# A nanobody against phosphoribosyl-ATP pyrophosphatase

The surface covered by this nanobody (VHH) was mostly helical, with a serine-rich loop, a stretch bearing several lysines, and exposed aromatic rings near acidic side chains. It belongs to phosphoribosyl-ATP pyrophosphatase from Gammaproteobacteria, an enzyme of histidine biosynthesis. All structures and outcomes here came from computation, and none was measured in an assay.

Target sequence: MSNVLKQLETILQQRKQEDSTSSYVASLYDKGLDTILKKIGEEATETVIAAKSGDKEQIIYETADLWFHSLVLLAQQDLSAEDVLNELERRFGLSGLDEKASRTK

Starting nanobody: DVQLVESGGGVVQPGGSLRLSCVASGYTRGVGIYGWYRQAPGKEREKVAHIDDDDDTTYADSAKGRFTISRDESKNTVYLQMNSLRPEDTAAYYCRAIDKVLGIEYWGQGTLVTVSS

The two are predicted to dock like this:
């Protein structure tokens, strides 16, 4: 996992203990799940718009915002980027002998 | 990287009004919260009001009912409307921006408000 993702996870956990008037993320936690989900939907829409426009810098920007708010959701649910990477890695491991081992569990 | 420039300060009589402006430039899309702070001589800097990117606001007790924070996204500007001003409101007023990801704080240089007869 990238060092940036680990740093982001640490920051997002620390924000749980911060004042919502001095931290954007703390304010999202205080507002609750529905607000976080709304942000994810908004950023996904902005990503679609950026991609349709062909603006590569905007695609990167909006994708990063979408990932960031997805990481906020994970942290709010006591999950992590590592949980997602482990699931993706599990899918890679299902392409051969690892897939067979998975099925016998 | 965000730059903030305040304006609108000045000298006003007790009971008067002023509107402060804070123009933001640079990477403003990454800002999650704007706020106004003030610092009177010999005192610590204190919160006056905050506004986030959903236009949700909070106010210090000393500002409630007299001050209004607002923003105009199209101009990248945050306002503080100050009504019913009192001598104790005399201070340097600072705009602050907080980035969404790292919580980096950006501050303006301040604008002076003096409330005196």
């Amino acid at each position: 996992m990238s060092n940036v993702l680990k740093q982001l996870e640490t920051i997002l956990q620390q924000r749980k203990q911060e004042d919502s008037t001095s931290s954007y993320v703390a304010s999202l936690y205080d507002k609750g799940l529905d607000t976080i989900l709304k942000k994810i939907g908004e950023e996904a829409t902005e990503t679609v718009i950026a991609a349709k426009s062909g603006d590569k810098e905007q695609i990167i920007y909006e994708t990063a915002d979408l990932w960031f708010h997805s990481l906020v959701l994970l942290a709010q649910q006591d999950l992590s980027a590592e949980d997602v990477l482990n699931e993706l890695e599990r899918r890679f491991g299902l392409s051969g002998l690892d897939e067979k081992a998975s099925r016998t569990k | 990287d965000v730059q903030l420039v305040e304006s609108g300060g000045g000298v006003v009589q007790p009971g008067g009004s002023l509107r402060l402006s804070c123009v933001a430039s640079g990477y403003t899309r990454g800002v999650g919260i704007y706020g106004w702070y003030r610092q009177a001589p010999g005192k610590e800097r204190e919160k006056v009001a905050h506004i986030d990117d959903d236009d949700d606001t909070t106010y210090a007790d000393s500002a409630k009912g007299r001050f209004t924070i607002s923003r105009d996204e199209s101009k990248n500007t945050v306002y503080l409307q100050m009504n019913s001003l009192r001598p104790e409101d005399t201070a340097a007023y600072y705009c602050r921006a907080i980035d969404k990801v790292l919580g980096i704080e950006y501050w303006g240089q301040g604008t002076l408000v003096t409330v005196s007869s």

Residues are numbered sequentially along each chain, without an antibody numbering scheme. Every substitution was in the binder, and each variant was built on and compared with the current lead, initially the starting design.

## 1. H50T and K100Y

H50T and K100Y were checked in silico, and the pair looked like a large downgrade. In CDR2, H50 had rested against target T21 and hydrogen-bonded to its backbone, while K100 in CDR3 had lain against target Y24. The variant could not be placed reliably on the target, so its contacts were unknown. Threonine may have been too short to replace histidine, or tyrosine too bulky to replace a flexible lysine.

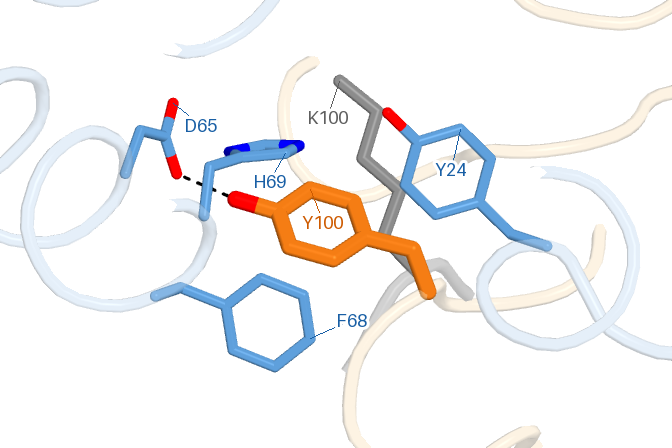
K100Y near target Y24, D65, F68 and H69, with the old side chain in gray, the new one in orange and target residues in blue. Throughout, dashed lines are the polar contacts of just the one model drawn; the description keeps to bonds found in a majority of the models.

## 2. D54N and D56E

With D54N and D56E in CDR2, predicted binding went down. D54 had formed salt bridges with target K31 and K39, whereas neutral N54 only grazed target T35, K39 and E42. E56 preserved the salt bridge that D56 had made with target K31. The missing charge at position 54 was therefore the likelier cause, and a new salt bridge from binder K100 to target D65 did not make up the difference.

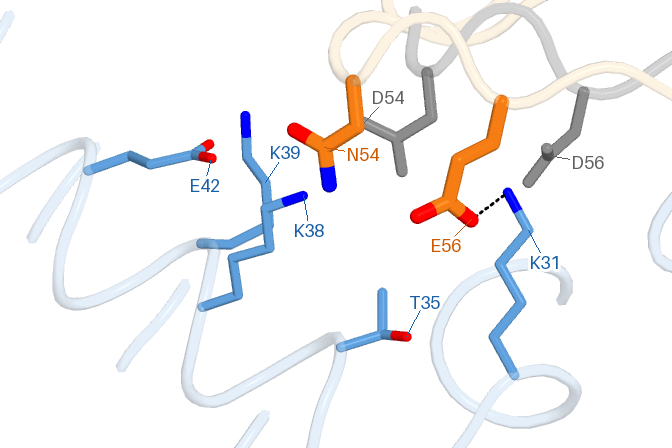
D54N and D56E with target K31, T35, K38, K39 and E42.

## 3. G32T and T58I

Once G32T and T58I were introduced, the nanobody became a weaker binder in the prediction. G32 in CDR1 had only brushed target Y24, and T58 in CDR2 had only brushed target T21. No dependable model of the complex emerged, and such faint contacts did not explain the loss. One possibility was that CDR1 needed the small size or backbone freedom of glycine.

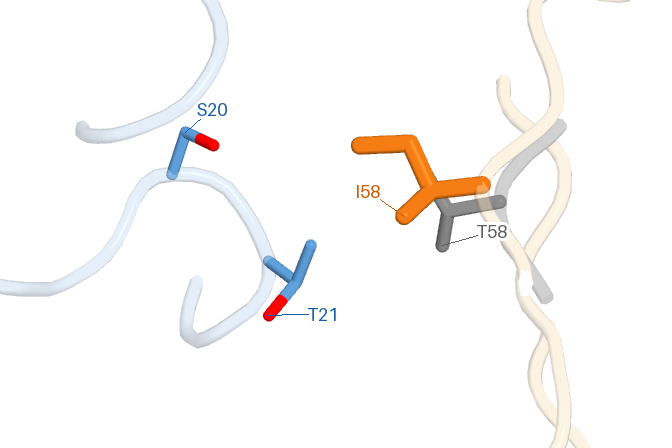
T58I beside target S20 and T21.

## 4. Y27W and G103D

The Y27W and G103D variant was a keeper, predicted to bind better. In CDR1, tryptophan lay against target Y61 as tyrosine had. The larger change was in CDR3, where G103 had scarcely reached target R15. D103 formed a salt bridge with that arginine and hydrogen bonds to target S23 and the backbone of Y24.

A short carboxylate suited this cluster of hydrogen-bond donors, despite the like charge of target E18 nearby. The contacts pointed to D103, although W27 may have contributed. Both substitutions were carried forward.

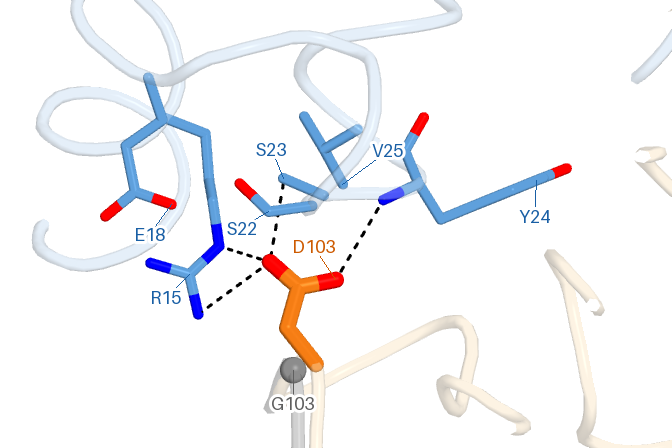
G103D among target R15, E18, S22, S23, Y24 and V25.

## 5. W27K and I33Y

Tested in silico, W27K with I33Y in CDR1 looked like a severe downgrade. W27 had leaned on target Y61, but K27 found no lasting partner. I33 had touched target Y24; Y33 kept that contact and added hydrogen bonds along the target backbone from S20 to S23, while binder I98 lost its contact with target S22. Either the lost aromatic contact outweighed the new bonds, or the larger residue at 33 disturbed the fit against the loop.

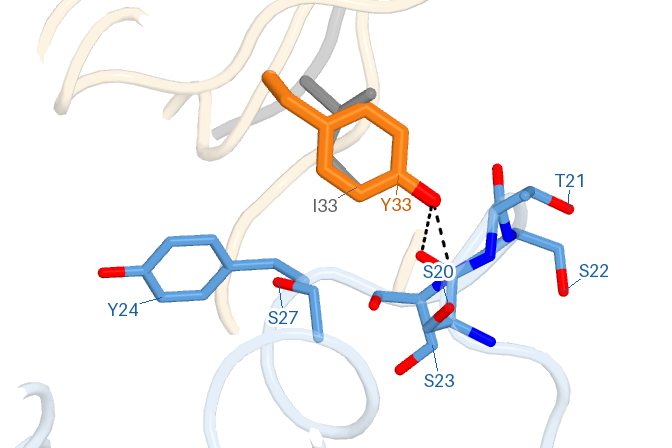
I33Y against target S20 through Y24 and S27.

## 6. D52I and I98H

When D52I and I98H were made, modelled binding fell. In CDR2, isoleucine exchanged the salt bridge between D52 and target K31 for a nonpolar contact with target Y24. In CDR3, H98 sat against target S22 much as I98 had. Binder D54 also lost its salt bridge to target K39, and D103 fitted less closely against target R15. Weaker pairing with the target's lysines was a plausible explanation.

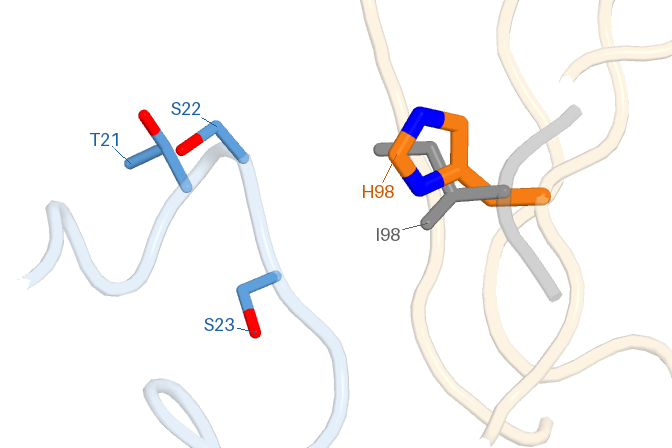
I98H beside target T21, S22 and S23.

## 7. R29I and G32R

After R29I and G32R were introduced into CDR1, the design was predicted to be a much weaker binder. R29 had formed a salt bridge with target E62, hydrogen-bonded to Q58 and Y61, and lain along the Y61 ring. Isoleucine could not supply the charged end of that side chain, and arginine at 32 added bulk where glycine had just touched target Y24. Either could have mattered, as the variant yielded no trustworthy binding arrangement.

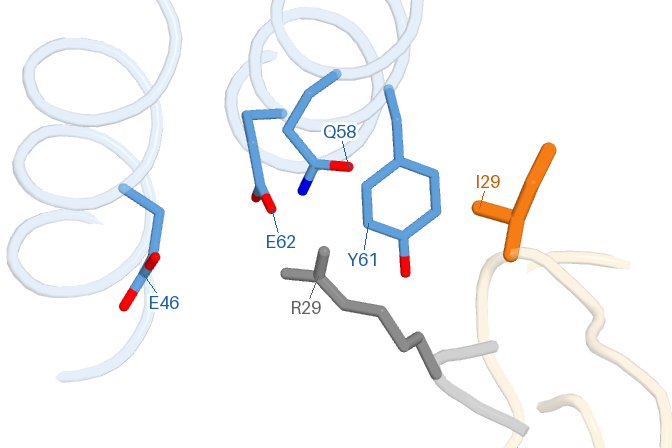
R29I laid onto the earlier design's pose, with target E46, Q58, Y61 and E62.

## 8. D56K and D99E

The D56K and D99E variant earned its place, with better predicted binding. D56 had been paired with target K31. K56 still lay alongside that lysine but formed a salt bridge with target D30. Since binder D52 and D54 already served K31, reversing the charge probably made better use of the neighboring acid.

In CDR3, D99 had grazed target Y24, and E99 had no consistent contact. Binder I33 gained contact with target S23 as I98 loosened from target S22. Both substitutions were retained, with their separate effects unresolved.

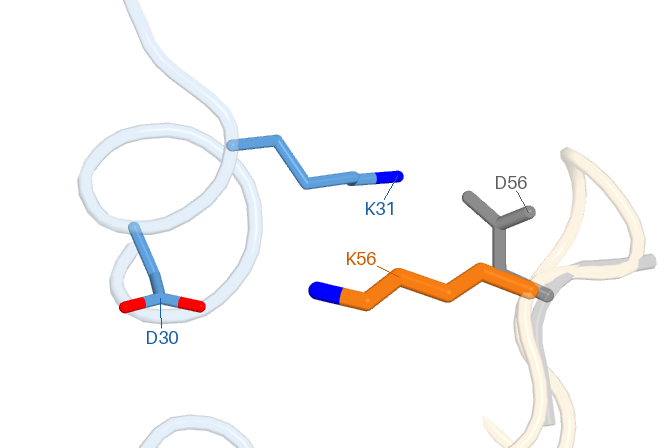
D56K with target D30 and K31.

## 9. G32F and D52G

In silico, G32F with D52G looked like a major step down. Where glycine had hardly touched target Y24, F32 spread across target S22, S23, Y24 and S27. G52 gave up the salt bridge to target K31, and the binder also lost the links from D54 to target K39, K56 to target D30 and I33 to target S23. The ring may have displaced its neighbors, or removing D52 may have unsettled CDR2.

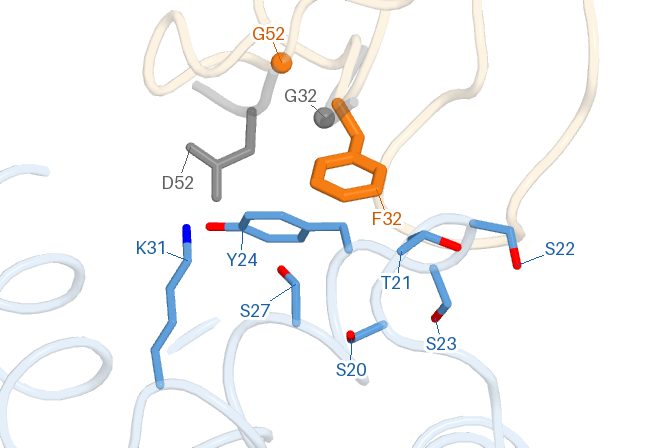
G32F and D52G with target S20 through Y24, S27 and K31.

## 10. G30Y and G32Q

With G30Y and G32Q in CDR1, expected binding dropped sharply. Both glycines had made only marginal contact. Y30 now lay against target Y61 and Q32 against target Y24, but binder W27 lost its hold on Y61. New contacts from framework K47 to target T21 and from K100 to target D65 did not rescue the design. Filling the glycine positions appeared to rearrange a loop that had fitted better without those side chains.

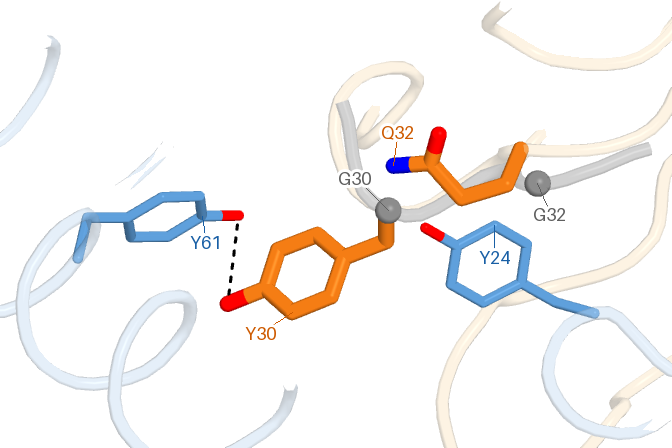
G30Y and G32Q with target Y24 and Y61.

## 11. I98S and D103W

Once I98S and D103W were placed in CDR3, the nanobody became a far weaker predicted binder. I98 had been only lightly in touch with target S22 and Y24, whereas D103 had engaged target R15, S23 and the Y24 backbone. The variant's position on the target was uncertain. A large indole in place of the small carboxylate was the more obvious mismatch, though serine could also have removed support within CDR3.

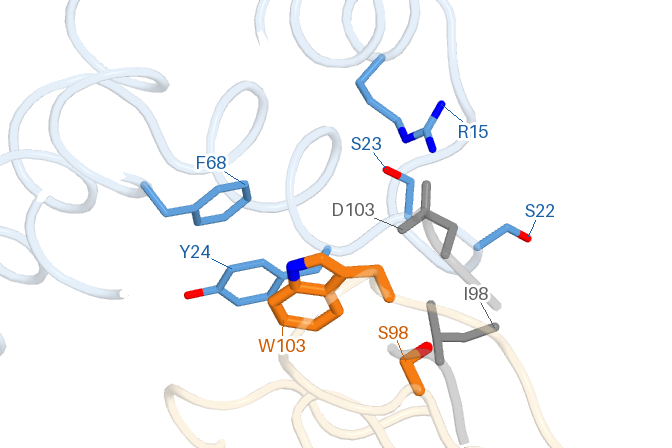
D103W and I98S laid onto the earlier design's pose, with target R15, S22, S23, Y24 and F68.

## 12. R29L and D54V

The R29L and D54V variant was one to drop, predicted to bind far worse. L29 kept only a glancing contact with target Y61, losing arginine's bonds to target Q58 and E62. V54 touched target T35 and K39 but could not replace aspartate's salt bridges to K31, K38 and K39. Binder W27, I33 and K56 also lost contacts, while K100 approached both target D65 and the like-charged K39. Nonpolar side chains seemed poor replacements at these charged sites.

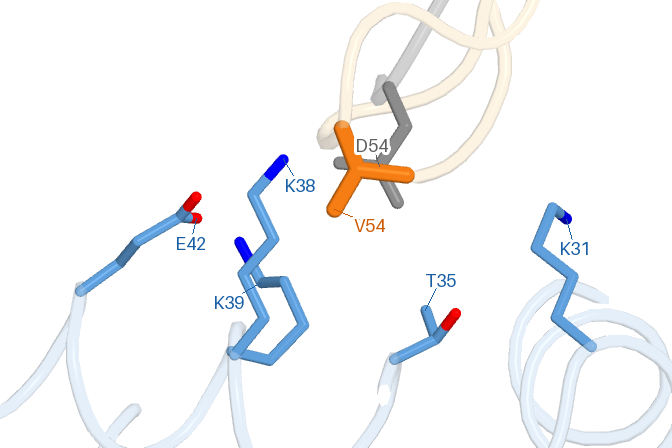
D54V among target K31, T35, K38, K39 and E42.

## 13. K100T and D103L

K100T and D103L, checked together in silico, looked like a steep downgrade. Threonine shortened the side chain that had lain against target Y24, and leucine removed the polar group that had bonded to target R15, S23 and the Y24 backbone. No credible complex was obtained, so the loss could not be assigned to either CDR3 substitution.

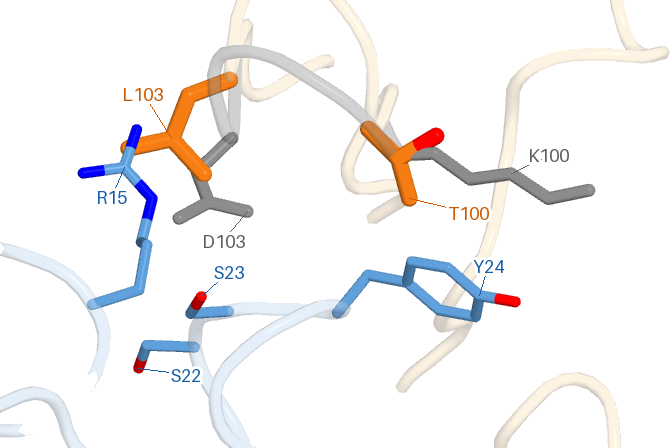
D103L and K100T laid onto the earlier design's pose, with target R15, S22, S23 and Y24.

## 14. W27Y and D103G

When W27Y and D103G restored the starting residues, predicted binding declined. Y27 still met target Y61, but G103 lost the salt bridge to target R15 and the hydrogen bonds to target S23 and Y24. Binder I98 regained contact with target S22. This reversal supported the result of variant 4 and again suggested position 103 as the main contributor, without isolating it.

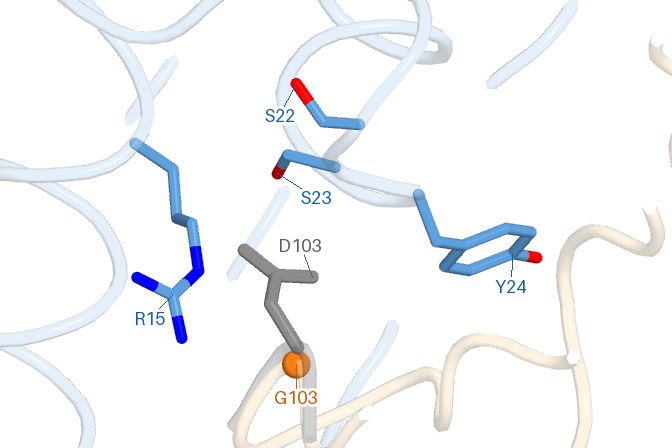
D103G with target R15, S22, S23 and Y24.

## 15. R96N and V101M

With R96N and V101M introduced into CDR3, the design became a tighter binder in the model. V101 had touched target F68, and the longer methionine reached both F68 and L8, which suited their nonpolar character. N96 lost the hydrogen bond from R96 to the backbone of target T21. However, framework K47 gained a hydrogen bond to target S22, and I98 settled against the same serine. Better nonpolar contact and a reseated loop could each have helped, and both substitutions entered the current lead.

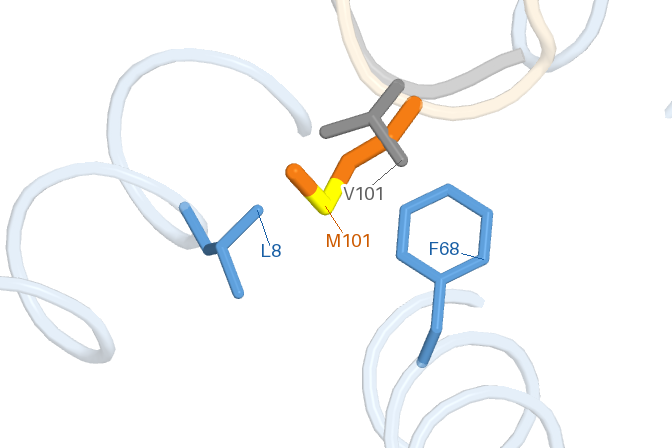
V101M with target L8 and F68.

## 16. G32N and K100L

The G32N and K100L variant was a discard, with much poorer predicted binding. Both original residues had faced target Y24, G32 faintly and K100 more closely. The variant had no well-defined placement from which to read new contacts. Its result matched the losses seen with earlier replacements at either position, although each of those had also come with another substitution.

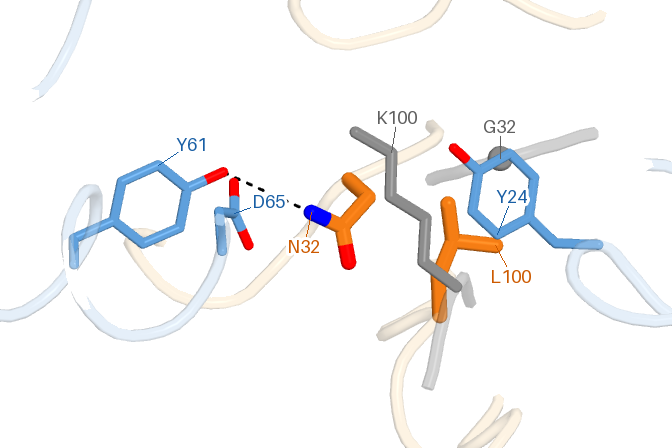
G32N and K100L with target Y24, Y61 and D65.

## 17. L102M and D103N

Checked in silico, L102M with D103N in CDR3 looked like a wash. L102 had made a backbone hydrogen bond to target R15, whereas M102 lay against target I11. N103 lost the R15 salt bridge but stayed against target S23 and hydrogen-bonded to target E18, an acid that could repel aspartate. Binder K47 lost its bond to target S22. Gains and losses apparently balanced, suggesting that the salt bridge was replaceable in this combination. The current lead was kept.

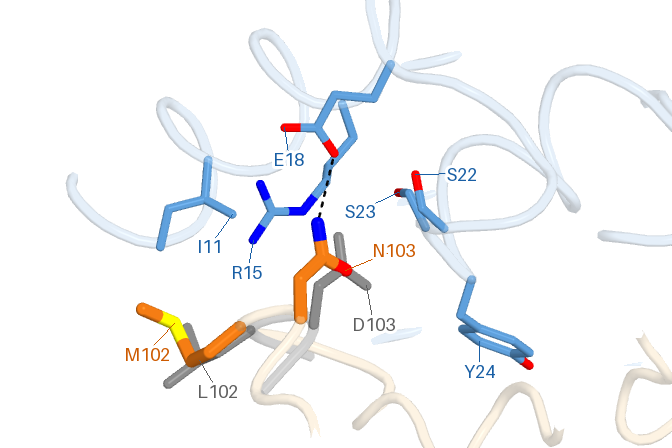
D103N and L102M with target I11, R15, E18, S22, S23 and Y24.

## 18. D54Y and K100R

With D54Y and K100R, computed binding went down. Y54 spread over target T35, K38, K39 and E42, hydrogen-bonding to E42 and the K39 backbone, but gave up the salt bridges to K31 and K39. R100 kept lysine's contact with target Y24 and paired with target E43 and D65, while coming close to the positive K39. Binder K47 again lost its bond to target S22. As with asparagine and valine, removing the charge at 54 was a likely cost.

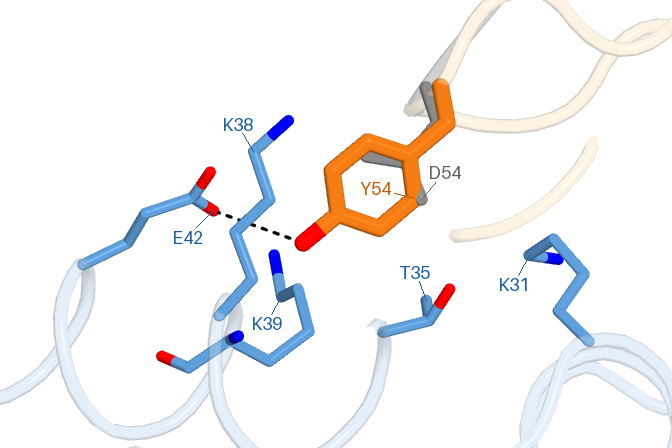
D54Y among target K31, T35, K38, K39 and E42.

## The final design and what the target favored

Variant 15 was the best design, carrying Y27W, D56K, R96N, D99E, V101M and G103D. It was predicted to bind far better than the start, with a confidently modelled interface.

Final nanobody: DVQLVESGGGVVQPGGSLRLSCVASGWTRGVGIYGWYRQAPGKEREKVAHIDDDDKTTYADSAKGRFTISRDESKNTVYLQMNSLRPEDTAAYYCNAIEKMLDIEYWGQGTLVTVSS

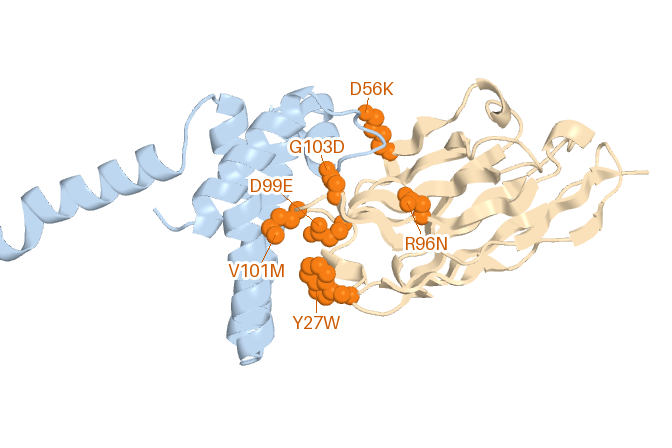
The whole final complex, with the target in pale blue, the binder in pale orange and side chains that differ from the start as orange spheres.

In CDR1, the predictions favored an aromatic residue at 27 against target Y61 and arginine at 29 reaching target Q58 and E62. In CDR2, they favored aspartates at 52, 53 and 54 facing target K31 and K39, with lysine at 56 for target D30. In CDR3, the preferred designs had lysine at 100 against target Y24, a flexible nonpolar residue at 101 for target L8 and F68, and a small polar residue at 103 near target R15 and S23. Aspartate served there, as did asparagine when paired with M102. Binder I33, K47, H50, T58 and I98 lined the target's serine-rich loop.

Because substitutions came in pairs, these preferences remain inferences. The predictions argued against adding a side chain at G32, replacing K100, removing the charge at 29, 52 or 54, or putting a large nonpolar residue at 103. They favored matching the target's local charges while preserving the existing fit, since larger side chains often added contacts in variants predicted to bind worse.